Antibody Fv designs against a ribosomal protein/NADH dehydrogenase domain-containing protein

The target is a ribosomal protein/NADH dehydrogenase domain-containing protein from Endogonaceae.

Target sequence: MSKTALLERLTTGLGATKINPSVRKVSLVYSFKGKHNCMGAKHFRRRNLPRLRYANPSVEFIVTKSQVETIVPTLTIEFADETKKVFEVPRMRSEAICRQLLEVAAAESM

Starting heavy and light chains, each numbered sequentially: VH: QVQLQQSGADLVRPGASVKLSCTASGFIFTKRYMHWVKQRPEQGLEWIGRIAPKNGNTKYAPKFQDKATLTADTSSNTAYLQLSSLTSEDTAVYYCGRGLYIDSWGQGTTLTVSS VL: DIVMTQSQKLMSTSVGDRVSITCKASQIIRVQVAWYQQKPGQSPKPLIYLALIRFTGVPDRFTGSGSGTDFTLTINNVQSDDLADYFCLQDYSLPLTFGAGTKLELK

Backbone model:
Amino acid sequence: MSKTALLERLTTGLGATKINPSVRKVSLVYSFKGKHNCMGAKHFRRRNLPRLRYANPSVEFIVTKSQVETIVPTLTIEFADETKKVFEVPRMRSEAICRQLLEVAAAESM
Amino acid sequence: QVQLQQSGADLVRPGASVKLSCTASGFIFTKRYMHWVKQRPEQGLEWIGRIAPKNGNTKYAPKFQDKATLTADTSSNTAYLQLSSLTSEDTAVYYCGRGLYIDSWGQGTTLTVSS
Amino acid sequence: DIVMTQSQKLMSTSVGDRVSITCKASQIIRVQVAWYQQKPGQSPKPLIYLALIRFTGVPDRFTGSGSGTDFTLTINNVQSDDLADYFCLQDYSLPLTFGAGTKLELK
Repeated sequence: MSKTALLERLTTGLGATKINPSVRKVSLVYSFKGKHNCMGAKHFRRRNLPRLRYANPSVEFIVTKSQVETIVPTLTIEFADETKKVFEVPRMRSEAICRQLLEVAAAESM
Repeated sequence: QVQLQQSGADLVRPGASVKLSCTASGFIFTKRYMHWVKQRPEQGLEWIGRIAPKNGNTKYAPKFQDKATLTADTSSNTAYLQLSSLTSEDTAVYYCGRGLYIDSWGQGTTLTVSS
Repeated sequence: DIVMTQSQKLMSTSVGDRVSITCKASQIIRVQVAWYQQKPGQSPKPLIYLALIRFTGVPDRFTGSGSGTDFTLTINNVQSDDLADYFCLQDYSLPLTFGAGTKLELK
């Protein structure tokens, strides 16, 4: 893949946007063996998360995978004021997971 | 290097008050919660409360609402735990801790309440 | 208040073993559990948060699992330096509450 094609994939599509600078960290935990429960989280990690990382280099993005099938996939957003929002995302499509994040963490005029 | 330096061991009489301190370095003090935790051998770890140093907002465990007062001084990067009306039940090691998940702990302050 | 129950107070093990320490919450708390190690005379050392995520510097042989009410800290290839007390903590709701601890010792 050419350098230009890679940059286009990182800069276009859902997740290729700056988020609110008050967001300090985004953590995703899911199960490697989670099947239907974790398919959307897996796709979110693969498709949307690279765009978010590229657009928001000051935000820490953590992904941890578990070997246990009983894990409910969970997205946690931590803010600079030490508040947080926690979303269980079982059986959600990757786009819905990303929109949930963007809704909570949308950049606003300051 | 994140450090939480606590005040030294203290011996106090029943009925008195004491103020324990925790001085922070290596991070921006006003951006992180500061927690206080009590430890006794038979009772384990008990969360006392937390303070947001930026605005002084506090949350307490119900057990400690009438016992403990948390304050912070942003000019000295120091959090304080005041304990009132001391009894032998207050004899313990007290820790300060930083942040959402308590990701850094002070060395602990041993408080002994005895005559 | 959410009660965190560590049903094993003491576990005996040998160097090289795999050990699982459990913690059960009195209600569903999603993944909002942290784990700490404490040696005599020392402050707690952070190991795991959000049930699964290692704090920086924690060796890979420490892994966390669970969601809902049942949580496990697993130590693979136990070393003598791992002999300590282990506590879980829930951060789902205030007041924050700790498990009573599990002491890990040599057989």

All structures and effects on binding described here are computed predictions, not measurements.

The first mutant combines light I53T and light D91S. I53, in CDR-L2, rests against target V29 and I62, while D91, in CDR-L3, forms a salt bridge with target K84. Were the binder to take on both, the predicted result would be a large loss of binding. No reliable complex emerges. Reduced hydrophobic contact or the missing charge pair could be responsible, and the starting design remains the running best.

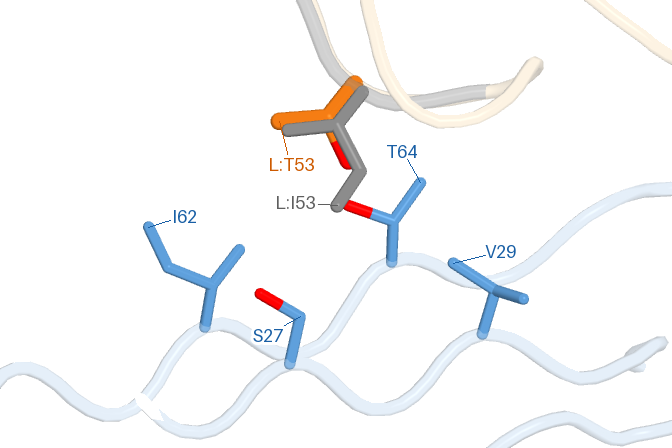
Light I53T overlaid on the earlier pose near target V29 and I62, with the old side chain gray, the new one orange and target residues blue. Only one of the repeated predictions is pictured each time, with dashes for its possible hydrogen bonds; only those that persist from model to model count as bonds in the text.

Heavy G99L and Y101R both fall in CDR-H3, where G99 grazes target E82 and Y101 lies against target E78 and hydrogen-bonds to it. Carrying this pair, the binder is predicted to bind far less readily, and its placement becomes uncertain. Arginine could in principle pair with E78, but any benefit may be hidden by leucine crowding the glycine's place.

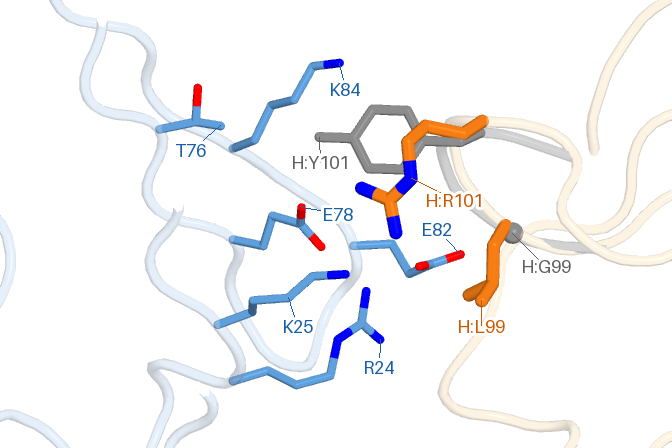
Heavy G99L and Y101R overlaid on the earlier pose near target E78, E82 and K84.

Next come heavy R32Y and light D91Q. R32, in CDR-H1, forms a salt bridge with target E82 but also sits near the like charge of target R24; D91 pairs with target K84. With these replacements, predicted binding weakens sharply and no dependable pose is found. Giving up two salt bridges plausibly outweighs any relief from repulsion.

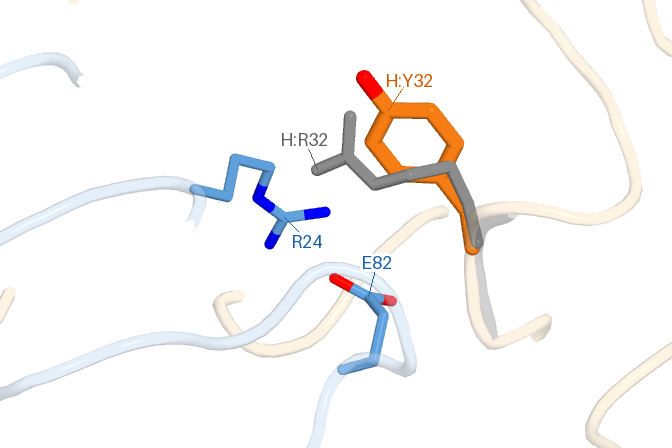
Heavy R32Y overlaid on the earlier pose beside target R24 and E82.

Light L50Y enlarges a CDR-L2 residue touching target T76, and light D91R reverses the charge facing target K84. The computed effect on binding, judged against the running best, is a large reduction. The complex is too uncertain to read contacts from. Arginine would be expected to repel K84, although the bulkier tyrosine may share the blame.

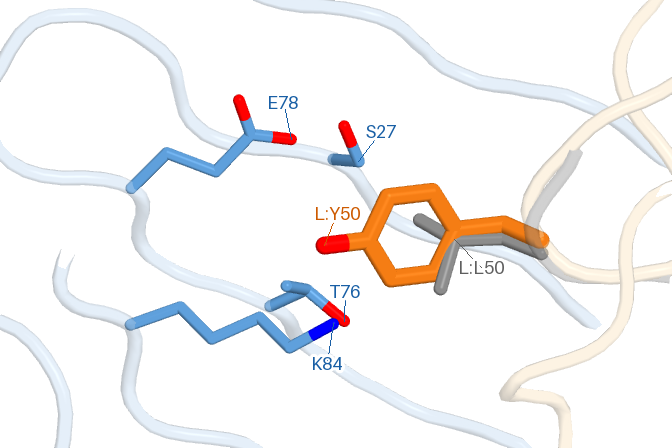
Light L50Y overlaid on the earlier pose near target T76, E78 and K84.

Light R30L and L52Y alter both CDR-L1, where R30 lies across target V86 and E88, and CDR-L2, where L52 meets target V29, S66 and I71. Together they are predicted to leave the binder much less potent than the running best, with no well-defined pose. Leucine forfeits a positive charge near E88 and tyrosine needs more room, but this mutant cannot separate the two.

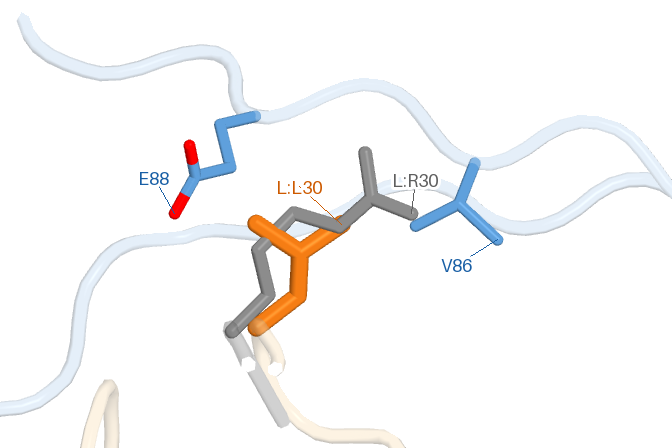
Light R30L overlaid on the earlier pose beside target V86 and E88.

Light L52Y is then tested alone, replacing the leucine among target V29, S66 and I71. Here predicted binding worsens greatly, again without a settled pose. A rigid aromatic ring probably fits this spot poorly. Since this replacement suffices to explain the previous result, the effect of R30L remains unknown.

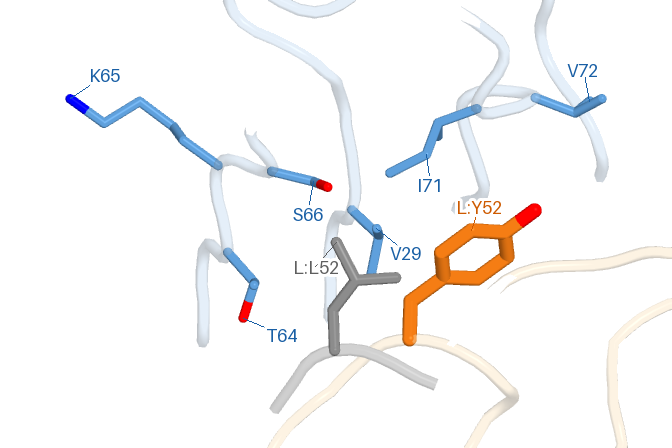
Light L52Y among target V29, T64, S66 and I71.

Heavy Y33N comes with light V31I. Y33, in CDR-H1, touches target E82 and shares a backbone hydrogen bond with it; V31, in CDR-L1, touches target T74. Were the binder to adopt both, the modelled result would be an improvement in binding, and this mutant becomes the running best. N33 keeps both interactions, suggesting that the ring is dispensable, and I31 still meets T74, perhaps more snugly. Elsewhere, heavy L100 loses touch with target K84, light L52 with target S66, and light S67 drops its hydrogen bond to the target V72 backbone. The contacts do not explain the gain, and neither replacement can be credited alone.

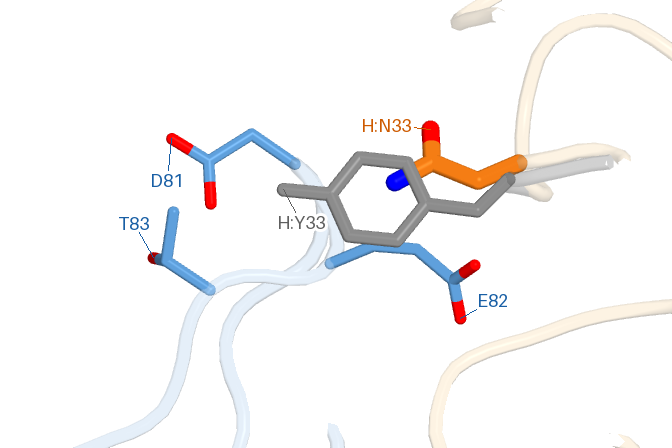
Heavy Y33N beside target D81, E82 and T83.

Heavy L100Y and light L52F exchange two leucines for aromatics. In the running best, L100 in CDR-H3 contacts target E78 and E82, and L52 contacts target I71. So altered, the binder is expected to bind far less readily, and it cannot be placed reliably. Phenylalanine may be as awkward as tyrosine at light 52, which leaves L100Y unjudged.

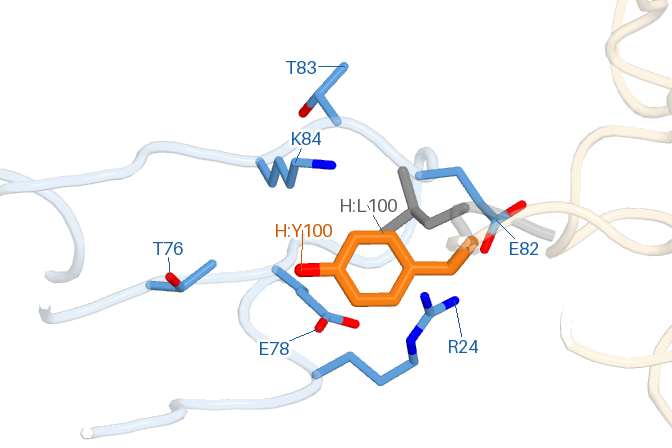
Heavy L100Y overlaid on the earlier pose near target E78, E82 and K84.

Light L96E puts an acid at a CDR-L3 position that makes no consistent target contact. With L96E, predicted binding improves, and the replacement joins the running best. The glutamate makes no consistent contact either, so any explanation is indirect, perhaps a change in loop shape or local charge.

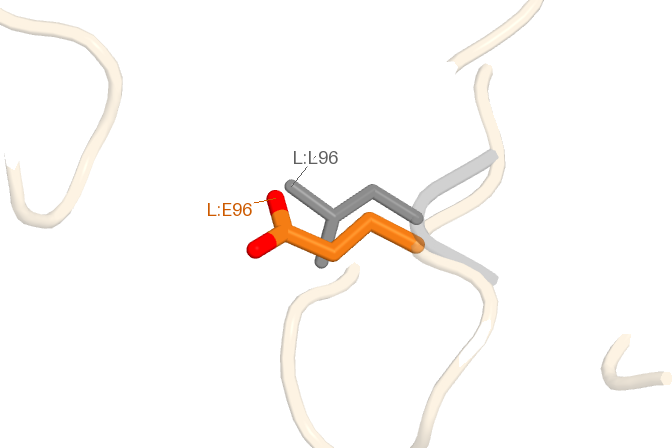
Light L96E, with no target residue close enough to be drawn.

Heavy Y101H is paired with light L52K. Y101 now touches target K84 as well as hydrogen-bonding to and resting on target E78, while L52 sits against target V29 and I71. The predicted effect, judged against the running best, is a steep drop in binding, with no trustworthy pose. A charge between two hydrophobic side chains is a likely liability, though the histidine could also contribute.

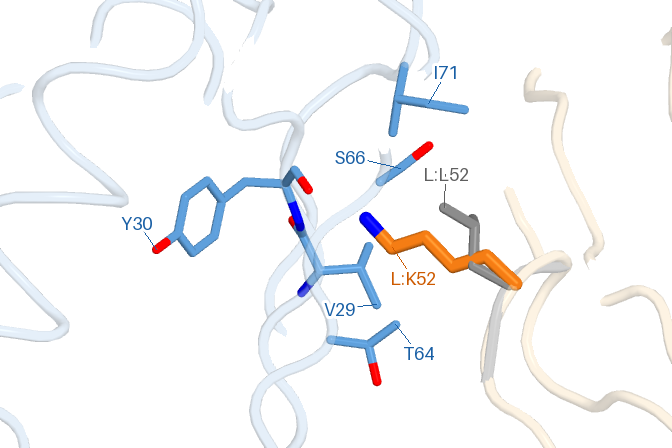
Light L52K overlaid on the earlier pose near target V29, S66 and I71.

Heavy T58A trims a CDR-H2 residue that has no regular contact with the target. It is predicted to leave the binder about as potent as the running best. Alanine likewise stays clear of the target, consistent with a position outside the interface, and the replacement is not kept.

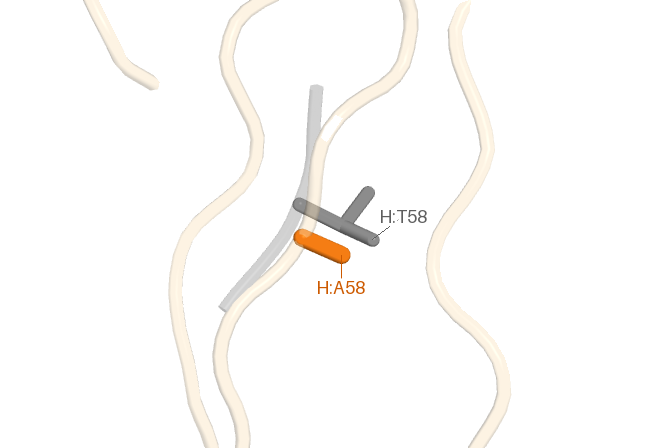
Heavy T58A, with no target residue within drawing range.

Heavy G99R and Y101L replace the glycine that skims target E82 and the tyrosine that engages target E78 and K84. For this pair, computed binding worsens greatly and the pose is unresolved. Leucine's side chain cannot hydrogen-bond to E78, and arginine may be too large for position 99, however attractive the nearby acid.

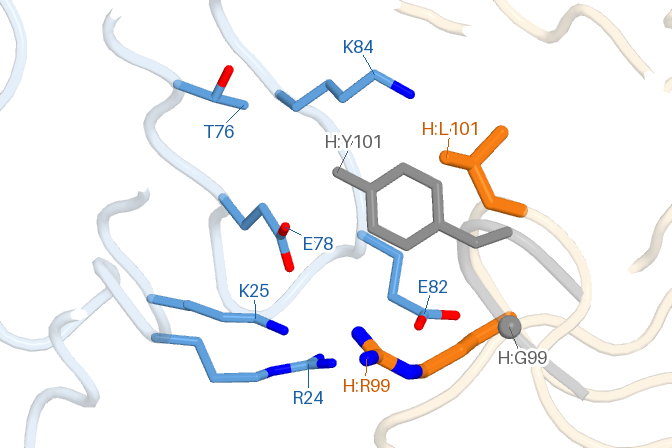
Heavy G99R and Y101L overlaid on the earlier pose near target E78, E82 and K84.

Heavy G99M changes only that glycine at the edge of target E82. Were the binder to accept it, the predicted result would be a large loss of binding. No credible complex forms, even with Y101 intact. CDR-H3 probably needs either the space or the backbone freedom that glycine provides, which could also account for the leucine and arginine mutants.

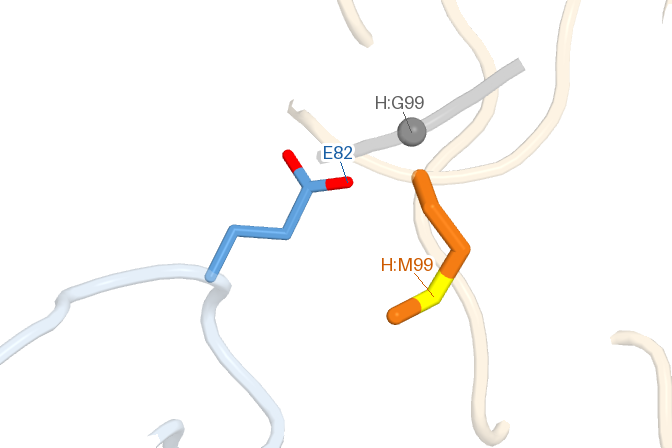
Heavy G99M beside target E82.

Light L52K is next tried alone, at the leucine touching target V29 and I71. Bearing this lysine, the binder is predicted to bind far less readily and has no clear pose. With both a ring and a flexible charged chain costly on their own, the site appears to want a compact aliphatic residue. The earlier pairing therefore says little about Y101H.

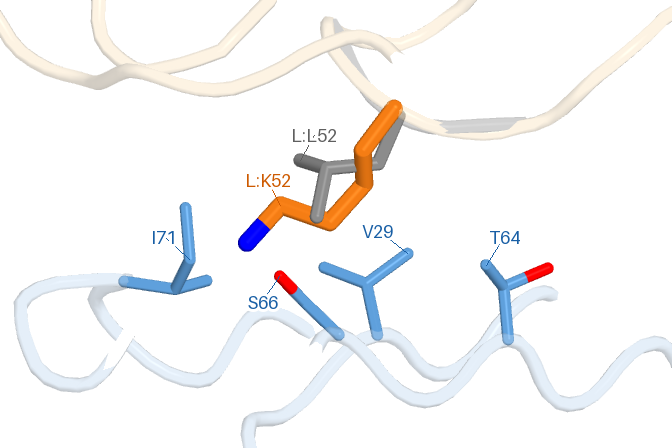
Light L52K among target V29, T64, S66 and I71.

Heavy Y101H returns with light Q32E. Y101 contacts target E78 and K84, hydrogen-bonding to the former, and Q32, in CDR-L1, lies against target K84 and V86. With these two, modelled binding improves, and both enter the running best. H101 keeps its contact and hydrogen bond with E78 but leaves K84. E32 retains the glutamine's contacts and adds a salt bridge to K84. That lysine also regains contact with heavy L100 and gains a backbone hydrogen bond with light D91. Fuller engagement of K84 is a plausible reason, although neither replacement is tested alone.

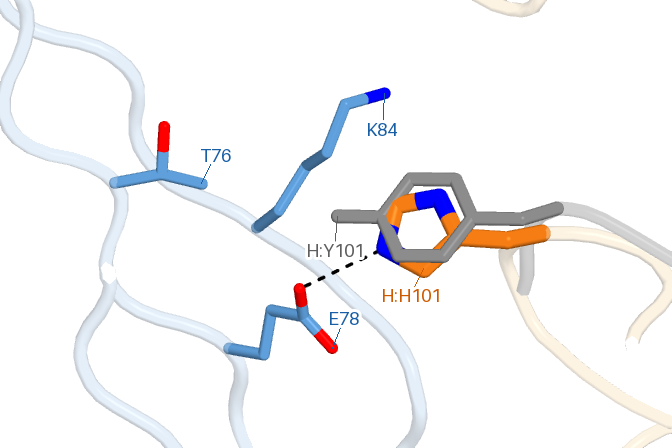
Heavy Y101H near target T76, E78 and K84.

Heavy R32S and light Y49N shorten two side chains. R32 pairs with target E82 near target R24, and Y49, in the framework, hydrogen-bonds to target K25. The predicted effect on binding, against the running best, is a reduction. S32 only brushes E82, and N49 has no lasting target contact. Both probably lack the reach to preserve the original polar interactions.

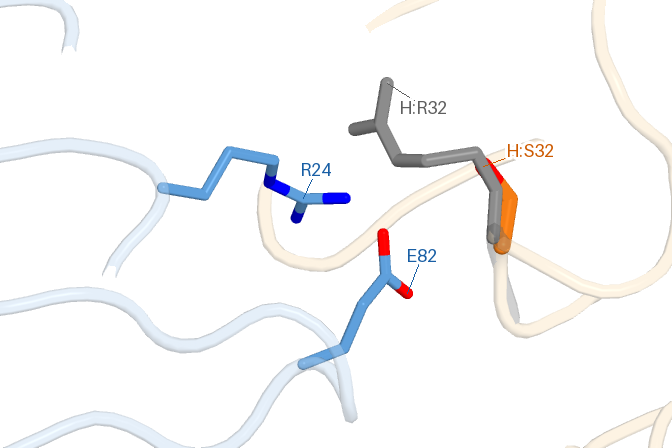
Heavy R32S beside target R24 and E82.

Heavy G99N and light I31A change the glycine bordering target E82 and the isoleucine on target T74. They are predicted to render the binder much less potent than the running best, with no dependable placement. Asparagine fits the pattern of position 99 resisting side chains, so the cost of alanine's shorter reach toward T74 cannot be isolated.

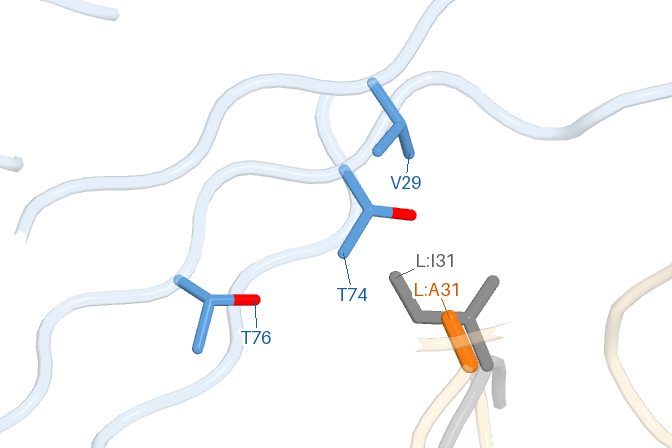
Light I31A overlaid on the earlier pose near target V29, T74 and T76.

Light L50Y and I53Y put two rings into CDR-L2, where L50 touches target T76 and I53 touches target V29 and I62. In this case predicted binding worsens greatly. Y50 keeps T76 and hydrogen-bonds to target E78. Y53 keeps both partners, reaches target S27 and T64, and hydrogen-bonds to the backbone of target L28 and V29. Light Y49 also settles against target K25, but heavy H101 no longer rests on E78, nor light S67 on target V72. The rings may displace the rest of the binder, though the contacts do not explain so large a drop.

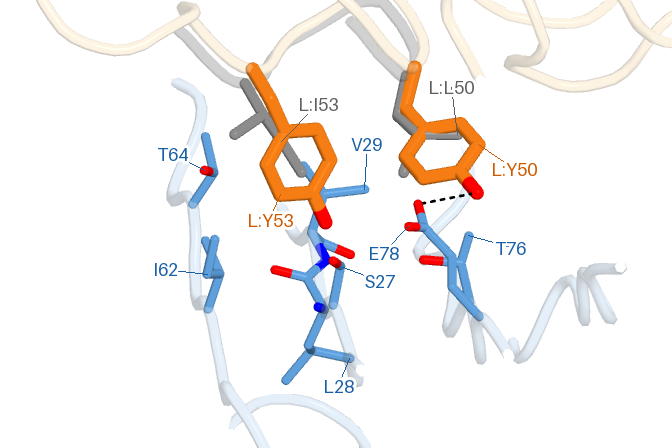
Light L50Y and I53Y near target S27, V29, I62, T76 and E78.

The best design overall carries heavy Y33N and Y101H with light V31I, Q32E and L96E. It is predicted to bind far better than the starting design, through a confidently modelled interface.

Final sequences: VH: QVQLQQSGADLVRPGASVKLSCTASGFIFTKRNMHWVKQRPEQGLEWIGRIAPKNGNTKYAPKFQDKATLTADTSSNTAYLQLSSLTSEDTAVYYCGRGLHIDSWGQGTTLTVSS VL: DIVMTQSQKLMSTSVGDRVSITCKASQIIRIEVAWYQQKPGQSPKPLIYLALIRFTGVPDRFTGSGSGTDFTLTINNVQSDDLADYFCLQDYSLPETFGAGTKLELK

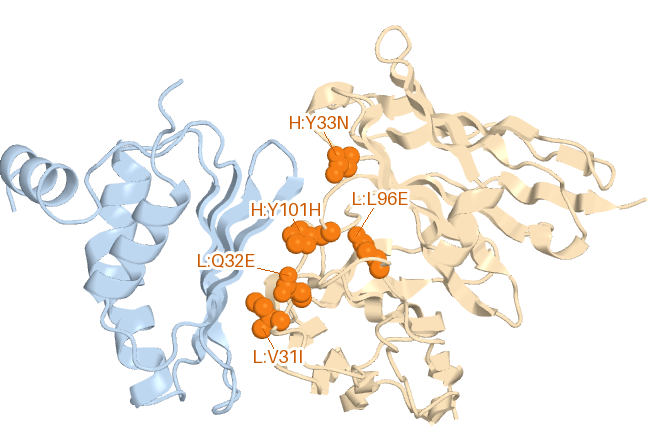
The final complex, with the target pale blue, the binder pale orange and side chains that differ from the start as orange spheres.

The predictions favor a binder that meets the charges on this target's strands with complementary partners. Target K84 is served by acids at light 32 and 91, target E82 by heavy R32 and backbone hydrogen bonds with heavy N33 and L100, and target E78 by a hydrogen-bonding ring at heavy 101, histidine in the best design. Light Y49 reaches target K25, and light R30 covers target V86 and E88. Elsewhere the favored side chains are aliphatic: light L52 on target V29 and I71, I53 on V29 and I62, L50 on T76 and I31 on T74. Glutamate at light 96 is favored despite making no steady contact.

The clearest things to avoid are replacing heavy G99 and putting a ring or lysine at light 52. The predictions also discourage losing light D91, shortening heavy R32 and light Y49, and adding tyrosines at light 50 and 53, even where they add contacts, though that evidence comes only from paired replacements.